Shaping a nanobody against ribosomal protein uL18

The starting design is a 122-residue nanobody that rests its CDR3 loop against a strand and a helix of bacterial uL18, a protein of the large ribosomal subunit.

Target: MTNNNEKLLRRKNRVRSKISGTNNRPRLSVFRSNTRLEVQLINDETSKTLLALTDDKSIKKTKTEKATDLGKIFAEKSIKAGYKSIVFDRRGNKYHGRIKAFADSARSSGLIF

Starting design: QVQLQESGGGSVQAGGSLKLSCAASGRTGSLYTMGWFRQAPGQDREFVATIARSGRPNYADSVKGRFTISRDNAKNTGYLQMNSLKPEDTAVYYCAADTYSIIAEGLIYDYWGQGTQVTVSS

Predicted complex (target, then binder):
């Protein structure tokens, strides 16, 4: 189990090594699980997480509605923190469903990517 | 709308302890993240600690091992236990909160209290 997870992590990290964020244009990384979205804004030059948000499991909305809400809120907070332009890292997720809802909402709310 | 009210500030000698409280009222619904920031005279407001609804804390390096953040979700109240206080801990301490899970040290929280003064004498 542990060795298989380590191999998957190594393969995933290798695939994403070409996507990198800077302080001026940090990397927006999206992780999707069956129950939630987790999003991070990362400065890869300093290996620092600038902002991390997750949707609230207790809110009684569909997963897609929560993704849309998260996109708006993430964009607003990112811009307030001084990060309007970002590099989008889907982390292997297809651009549809909750990922698309999040990303479309973030763009509509002013985030540039 | 959420209102935050800090309490528990005051003056202590170096090495002493204080416990700050932050009571949330209004539409406290799903306040997910609560936190503490501080601002010394002539300086920018700086991160001290945050706590998720789960109880998972995050601390500034300057306070690790001395400060403990906690929360009581039923009372919508957060706490900051401050031990081994130093003169450089002197500041106005602000409670912050947000309805989203945030791991950010910036001033991006939606709700803020009015602040409570902590003064540590040498």
């Amino acid at each position: 189990m542990t060795n298989n997870n380590e191999k998957l992590l190594r393969r995933k990290n290798r695939v994403r090594s070409k996507i990198s964020g800077t302080n001026n244009r940090p990397r927006l990384s999206v992780f999707r699980s069956n129950t939630r979205l987790e999003v991070q804004l990362i400065n890869d030059e300093t290996s620092k997480t600038l902002l991390a948000l997750t949707d609230d499991k207790s809110i009684k909305k569909t997963k897609t509605e929560k993704a849309t809400d998260l996109g708006k809120i993430f964009a607003e907070k990112s811009i307030k923190a001084g990060y309007k332009s970002i590099v989008f890292d889907r982390r292997g997720n297809k651009y549809h469903g909750r990922i698309k809802a999040f990303a479309d909402s973030a763009r509509s709310s002013g985030l540039i990517f | 709308q959420v209102q935050l009210q800090e309490s528990g500030g005051g003056s202590v000698q170096a090495g002493g302890s204080l416990k700050l409280s932050c009571a949330a009222s209004g539409r406290t619904g799903s306040l997910y993240t609560m936190g503490w920031f501080r601002q010394a005279p002539g300086q920018d407001r700086e991160f001290v600690a945050t706590i998720a609804r789960s109880g998972r804390p995050n601390y500034a390096d300057s306070v690790k091992g001395r400060f403990t953040i906690s929360r009581d979700n039923a009372k919508n109240t957060g706490y900051l236990q401050m031990n081994s206080l130093k003169p450089e801990d002197t500041a106005v301490y602000y409670c912050a909160a947000d309805t989203y899970s945030i791991i950010a040290e910036g001033l991006i929280y939606d709700y803020w209290g009015q602040g409570t003064q902590v003064t540590v004498s040498s």

Numbering runs sequentially along each chain, not by an antibody scheme. Binder D98 and D110 form salt bridges with target K77, while binder I103 pairs backbones with target A52. Around them, binder Y100, I102, A104 and I108 cover a patch made of target L51, L53, I73, K77, K80 and A81. All structures and binding effects here are computed, and would need confirming by experiment.

Problem 1. Binder I108 lies against target K77, K80 and A81, with a backbone hydrogen bond to K77. How does I108V look for binding?

Solution. Promising: predicted binding improves, and the change is kept. Valine preserves those contacts, while binder S101 gains a backbone hydrogen bond with target T54 and binder I102 reaches target L51. A smaller side chain may let the loop settle closer.

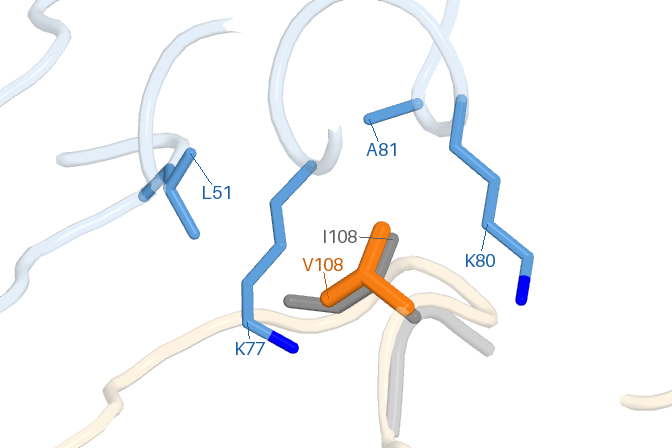
I108V, with the old side chain gray, the new one orange, and target L51, K77, K80 and A81 blue. Only one of the repeated predictions is pictured each time, with dashes for its possible hydrogen bonds; only those that persist from model to model count as bonds in the text.

Problem 2. Binder Y100 rests on target L70 and I73, and binder Y109 grazes target K80. Does Y100F with Y109W retain less affinity than the best design so far?

Solution. Yes, far less is predicted, and both are dropped. No reliable binding arrangement emerges, so contacts cannot tell us which change is responsible.

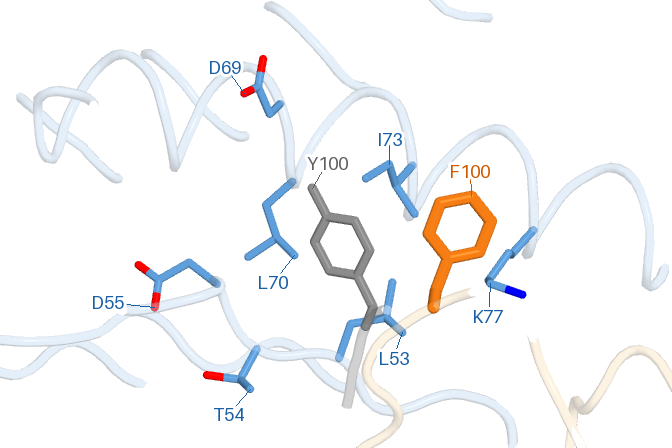
Y100F near target L53, L70 and I73.

Problem 3. Binder L107 only brushes target K80. Claim: L107F makes a better binder. Agree or disagree?

Solution. Disagree; it is predicted to bind worse, so leucine stays. Phenylalanine remains peripheral, and binder E105 loses a salt bridge with target K48, perhaps because the ring disturbs the loop.

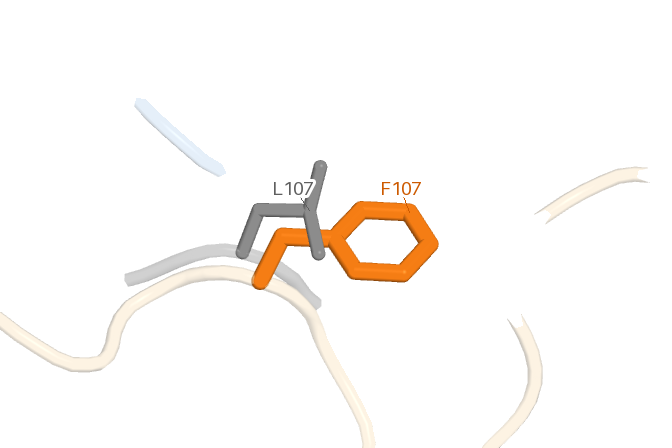
L107F, with no target residue near enough to draw.

Problem 4. Return to binder Y100, on target L70 and I73. Does Y100R bind more tightly than the best design so far?

Solution. No, less tightly in the prediction, and tyrosine stays. Arginine meets target L53 and hydrogen-bonds to the backbone of target T54, but binder S101 and I103 lose their backbone pairing and binder I102 leaves target L51. The long, charged side chain seems to dislodge its neighbors.

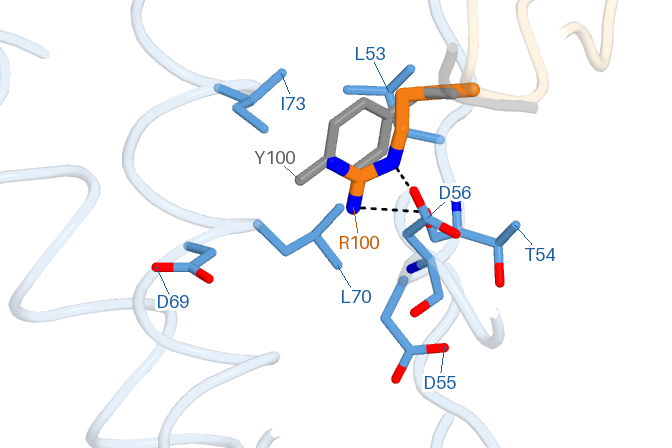
Y100R near target L53, T54, L70 and I73.

Problem 5. If Y100I replaces that same ring on target L70 and I73, does the binder hold on more firmly?

Solution. No, the modelled hold is about as firm, and tyrosine remains. Isoleucine touches target L53 and I73, while binder V108 loses its packing against target K77. Another hydrophobic side chain can apparently stand in here.

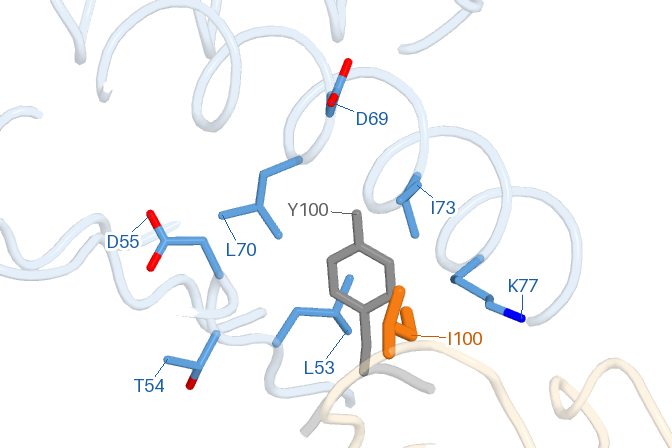
Y100I near target L53, I73 and K77.

Problem 6. Binder A104 sits against target L51. Is binding worse or better with A104R?

Solution. Far worse, by prediction, so alanine stays. The variant cannot be placed on the target with confidence. A site suited to a methyl group probably cannot take arginine's bulk and charge.

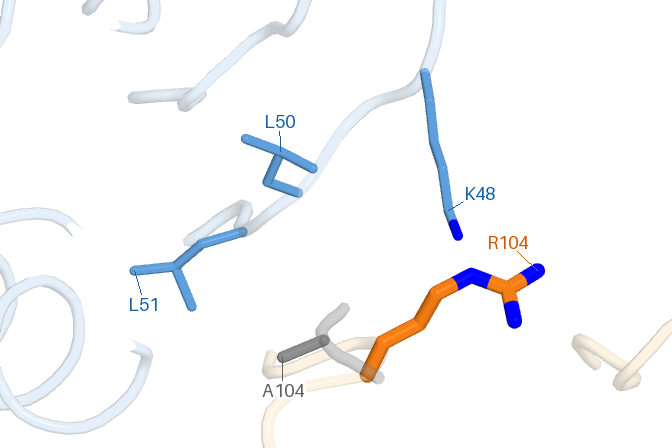
A104R overlaid on the earlier design's pose, beside target K48, L50 and L51.

Problem 7. Binder I103 pairs backbones with target A52. How does I103T look for binding?

Solution. Unremarkable: predicted binding is about unchanged, and isoleucine stays. Threonine makes the same hydrogen bond, which suggests that neither side chain adds much to what the backbone supplies.

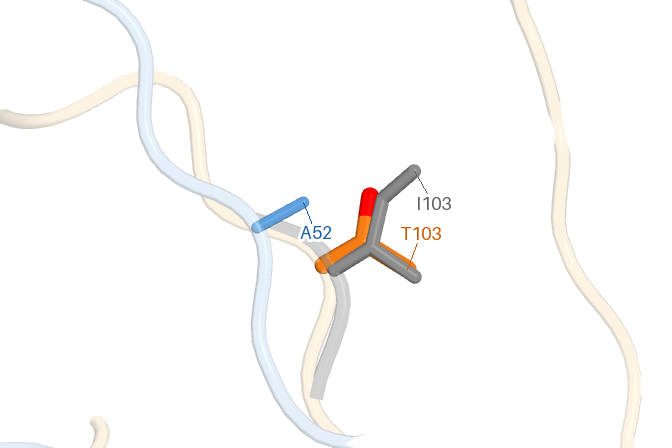
I103T beside target A52.

Problem 8. Binder Y32, in CDR1, has no lasting target contact, while binder I102 touches target L51, L53 and K77. Does Y32H with I102L retain less affinity than the best design so far?

Solution. No, it is predicted to hold more, and both are carried forward. Leucine keeps target L53 and K77 but gives up L51, and binder Y100 gains target L53. The hydrophobic cluster may fit better, though neither change can be credited alone.

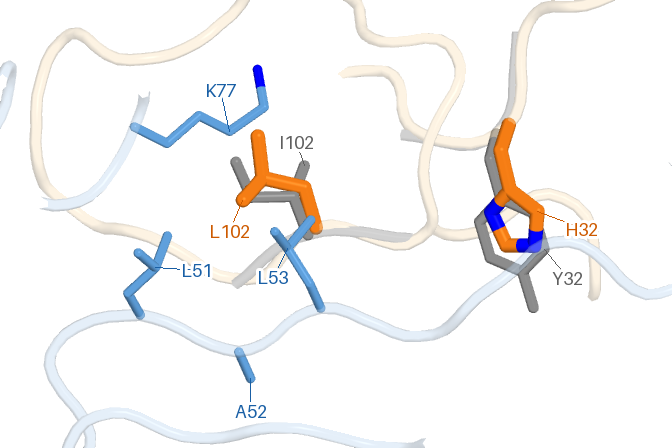
I102L and Y32H, with target L51, L53 and K77.

Problem 9. Binder R53, in CDR2, makes no consistent target contact, and binder Y100 now covers target L53, L70 and I73. Claim: R53W with Y100P makes a better binder. Agree or disagree?

Solution. Disagree; computed binding is far worse, and neither is kept. No dependable complex emerges. Proline could distort the loop's backbone, but its effect is not separated from the tryptophan's.

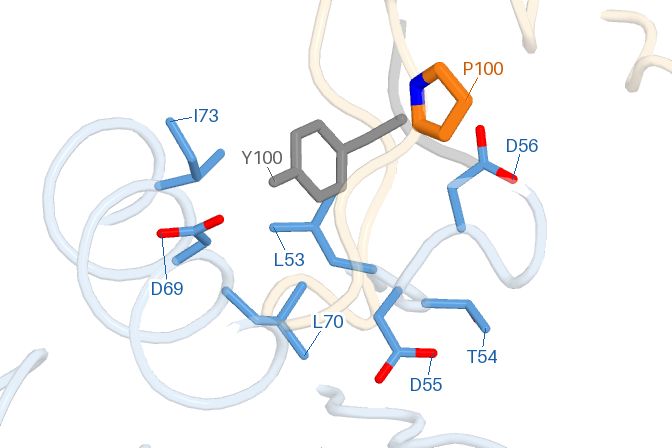
Y100P overlaid on the earlier design's pose, near target L53, L70 and I73.

Problem 10. Binder L102 lies on target L53 and K77, and binder Y109 skims target K80. Does L102M with Y109F bind more tightly?

Solution. No, less tightly as modelled, and both are set aside. The new residues touch the same partners as the old, so the contacts leave this loss unexplained.

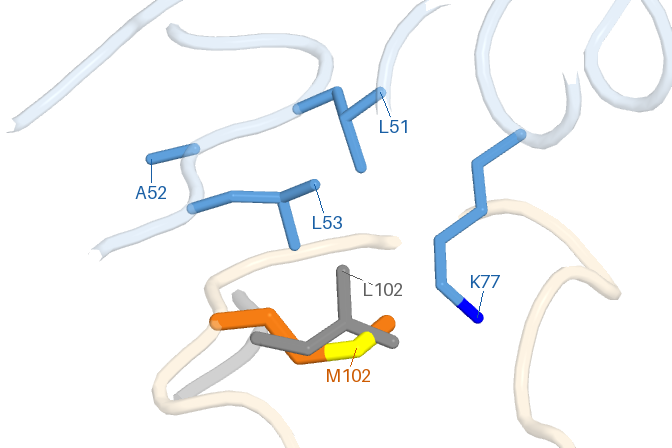
L102M near target L53 and K77.

Problem 11. Binder I103 still offers just its backbone bond to target A52. Would I103Y give a firmer hold?

Solution. Yes, a firmer hold is predicted, and the change is kept. Tyrosine preserves the bond and also lies against target T49. Its ring likely reaches surface that isoleucine and threonine miss.

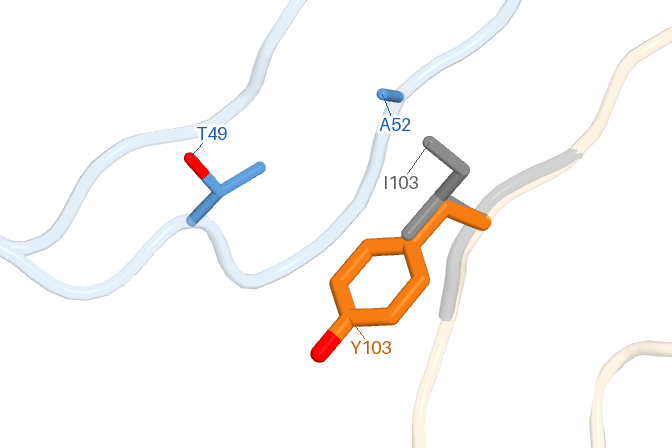
I103Y beside target T49 and A52.

Problem 12. Binder Y103 now engages target T49 and A52. Is binding worse or better with Y103T?

Solution. Worse, by prediction, so tyrosine stays. The backbone bond survives, but the contact with target T49 goes. Threonine matches isoleucine yet falls short of tyrosine, presumably because there is now a side-chain contact to lose.

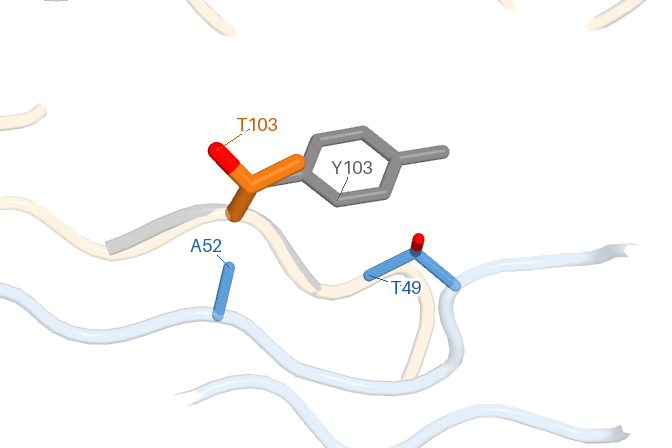
Y103T beside target T49 and A52.

Problem 13. Binder S30, in CDR1, has no regular partner on the target. How does S30R look for binding?

Solution. Unremarkable, with computed binding about the same, and serine stays. Arginine reaches target I59, so an added contact need not bring a gain.

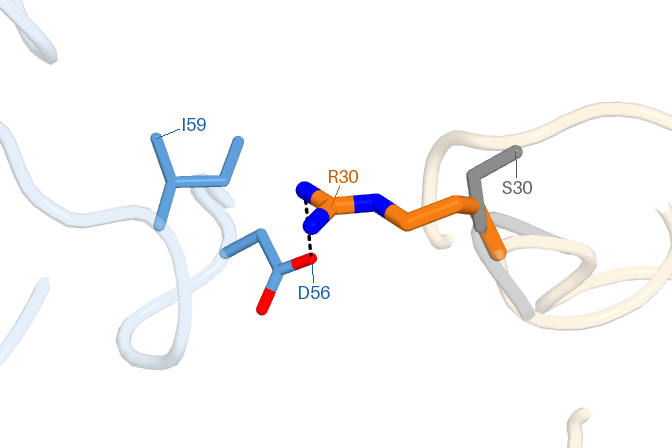
S30R near target D56 and I59.

Problem 14. Binder S101 pairs backbones with target T54, and binder G106 has no persistent contact. Does S101T with G106A retain less affinity than the best design so far?

Solution. No, its predicted affinity is higher, and both are adopted. Threonine keeps the pairing, and alanine meets target A81. That packing or a stiffer loop may help, but the trial does not separate the changes.

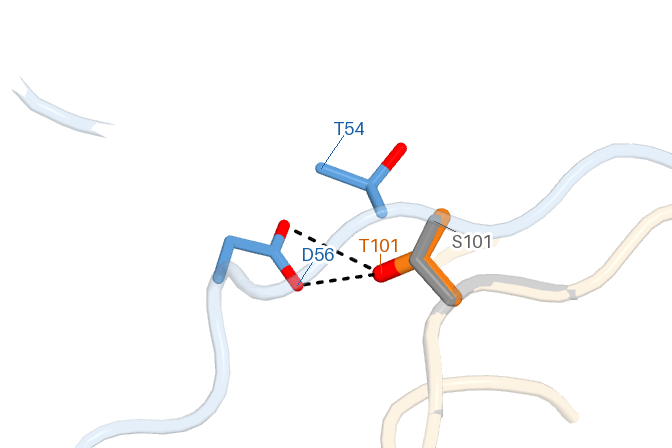
S101T beside target T54 and D56.

Problem 15. Binder A106 now rests on target A81. Claim: A106L makes a better binder. Agree or disagree?

Solution. Disagree; it is expected to bind worse, and alanine stays. Leucine touches target L50 as well as A81, so contacts alone do not explain the decline. Its bulk may strain the fit.

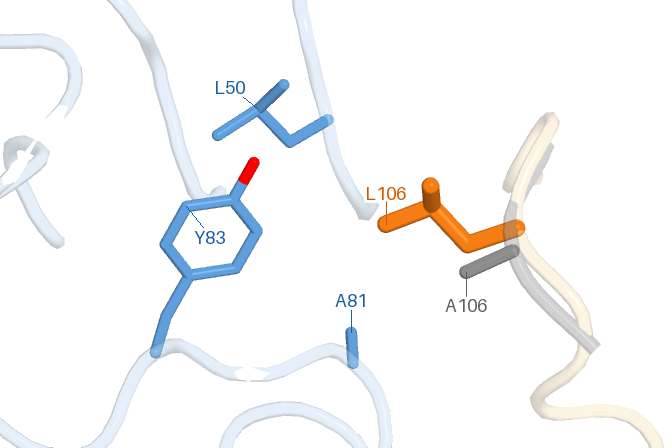
A106L near target L50, A81 and Y83.

Problem 16. Binder L102 spans target L53 and K77. Does L102F bind more tightly than the best design so far?

Solution. No, less tightly in the model, so leucine remains. Phenylalanine leaves target K77 to lie along A52, L53 and T54, pairing backbones with A52. The backbone bond to target T54 passes from binder T101 to Y100, which loses target L70. The ring appears to shift the loop along the strand.

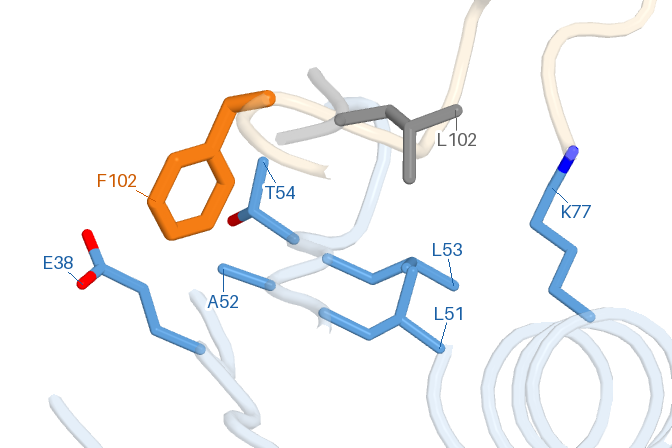
L102F near target A52, L53, T54 and K77.

Problem 17. Binder D98 forms a salt bridge with target K77, and binder Y100 covers target L53, L70 and I73. Would D98L with Y100M hold on more firmly?

Solution. No, the predicted hold is far weaker, and both are discarded. The binder finds no convincing placement. Leucine cannot form the salt bridge, a plausible cause, though methionine may contribute.

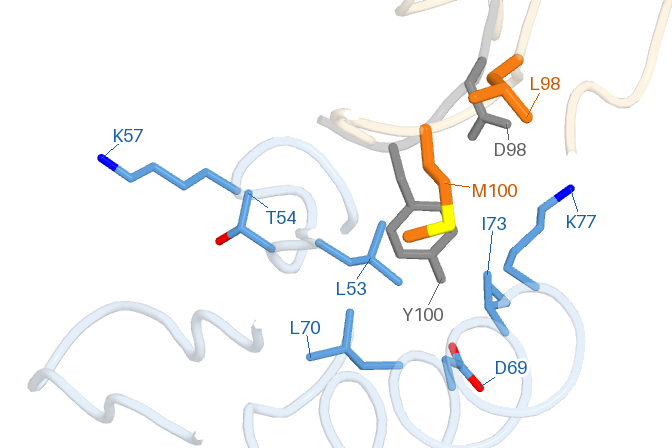
Y100M and D98L, with target L53, L70, I73 and K77.

Problem 18. Binder Y100 still lies on target L53, L70 and I73, in a loop altered since trial 4. Is binding worse or better with Y100R now?

Solution. Worse again, by prediction, and tyrosine stays. Arginine touches target D56 and I73 and takes over binder T101's backbone bond with target T54. Binder L102 moves off target K77 toward E38 and A52. Once more, arginine seems to upset the loop's alignment.

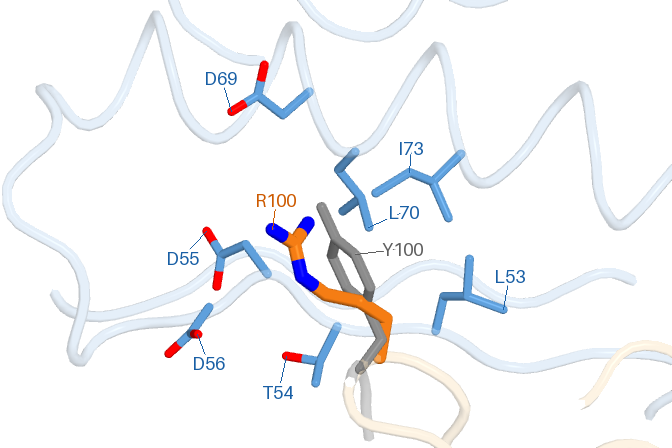
Y100R near target T54, D56 and I73.

Problem 19. Binder V108 nestles against target K77, K80 and A81, with a backbone hydrogen bond to K77. How does V108D look for binding?

Solution. Poor; predicted binding deteriorates sharply, and valine stays. No trustworthy bound structure results. Nearby lysines might seem to invite an acid, but this position probably needs nonpolar packing against their hydrocarbon stems.

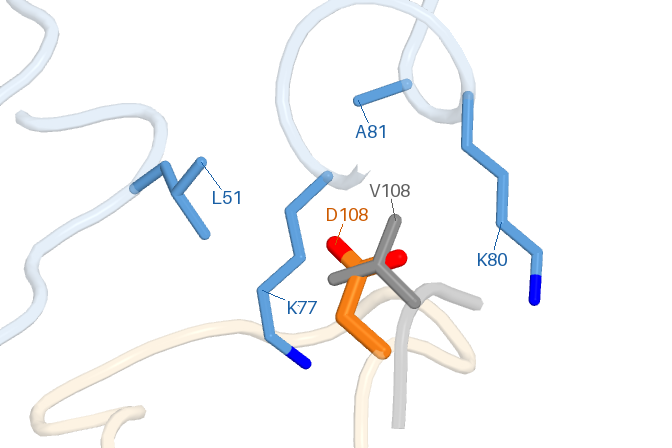
V108D near target K77, K80 and A81.

The best design overall comes from trial 14 and carries Y32H, S101T, I102L, I103Y, G106A and I108V. It is predicted to bind far better than the start, with a confidently modelled interface.

Final design: QVQLQESGGGSVQAGGSLKLSCAASGRTGSLHTMGWFRQAPGQDREFVATIARSGRPNYADSVKGRFTISRDNAKNTGYLQMNSLKPEDTAVYYCAADTYTLYAEALVYDYWGQGTQVTVSS

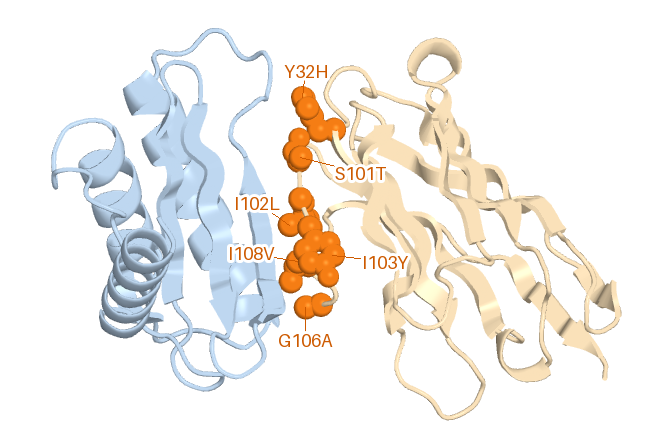
The final complex, with the target pale blue, the binder pale orange, and side chains that differ from the start as orange spheres.

What, then, does this target want? The predictions favor a CDR3 whose backbone pairs with target T54 and A52 through binder positions 101 and 103, with acidic residues at 98 and 110 meeting target K77. On the binder, they favor tyrosine at 100 (isoleucine does about as well where tried), leucine at 102, a tyrosine at 103 that reaches target T49, small alanines at 104 and 106, and a compact valine at 108. Binder H32 touches target D56 in the final model, though its own contribution is untested.

The predictions disfavor arginine at binder positions 100 and 104, aspartate at 108, and extra bulk at 102, 106 and 107. New contacts appear to be a poor trade when they displace the loop from its pairing with the target's strand.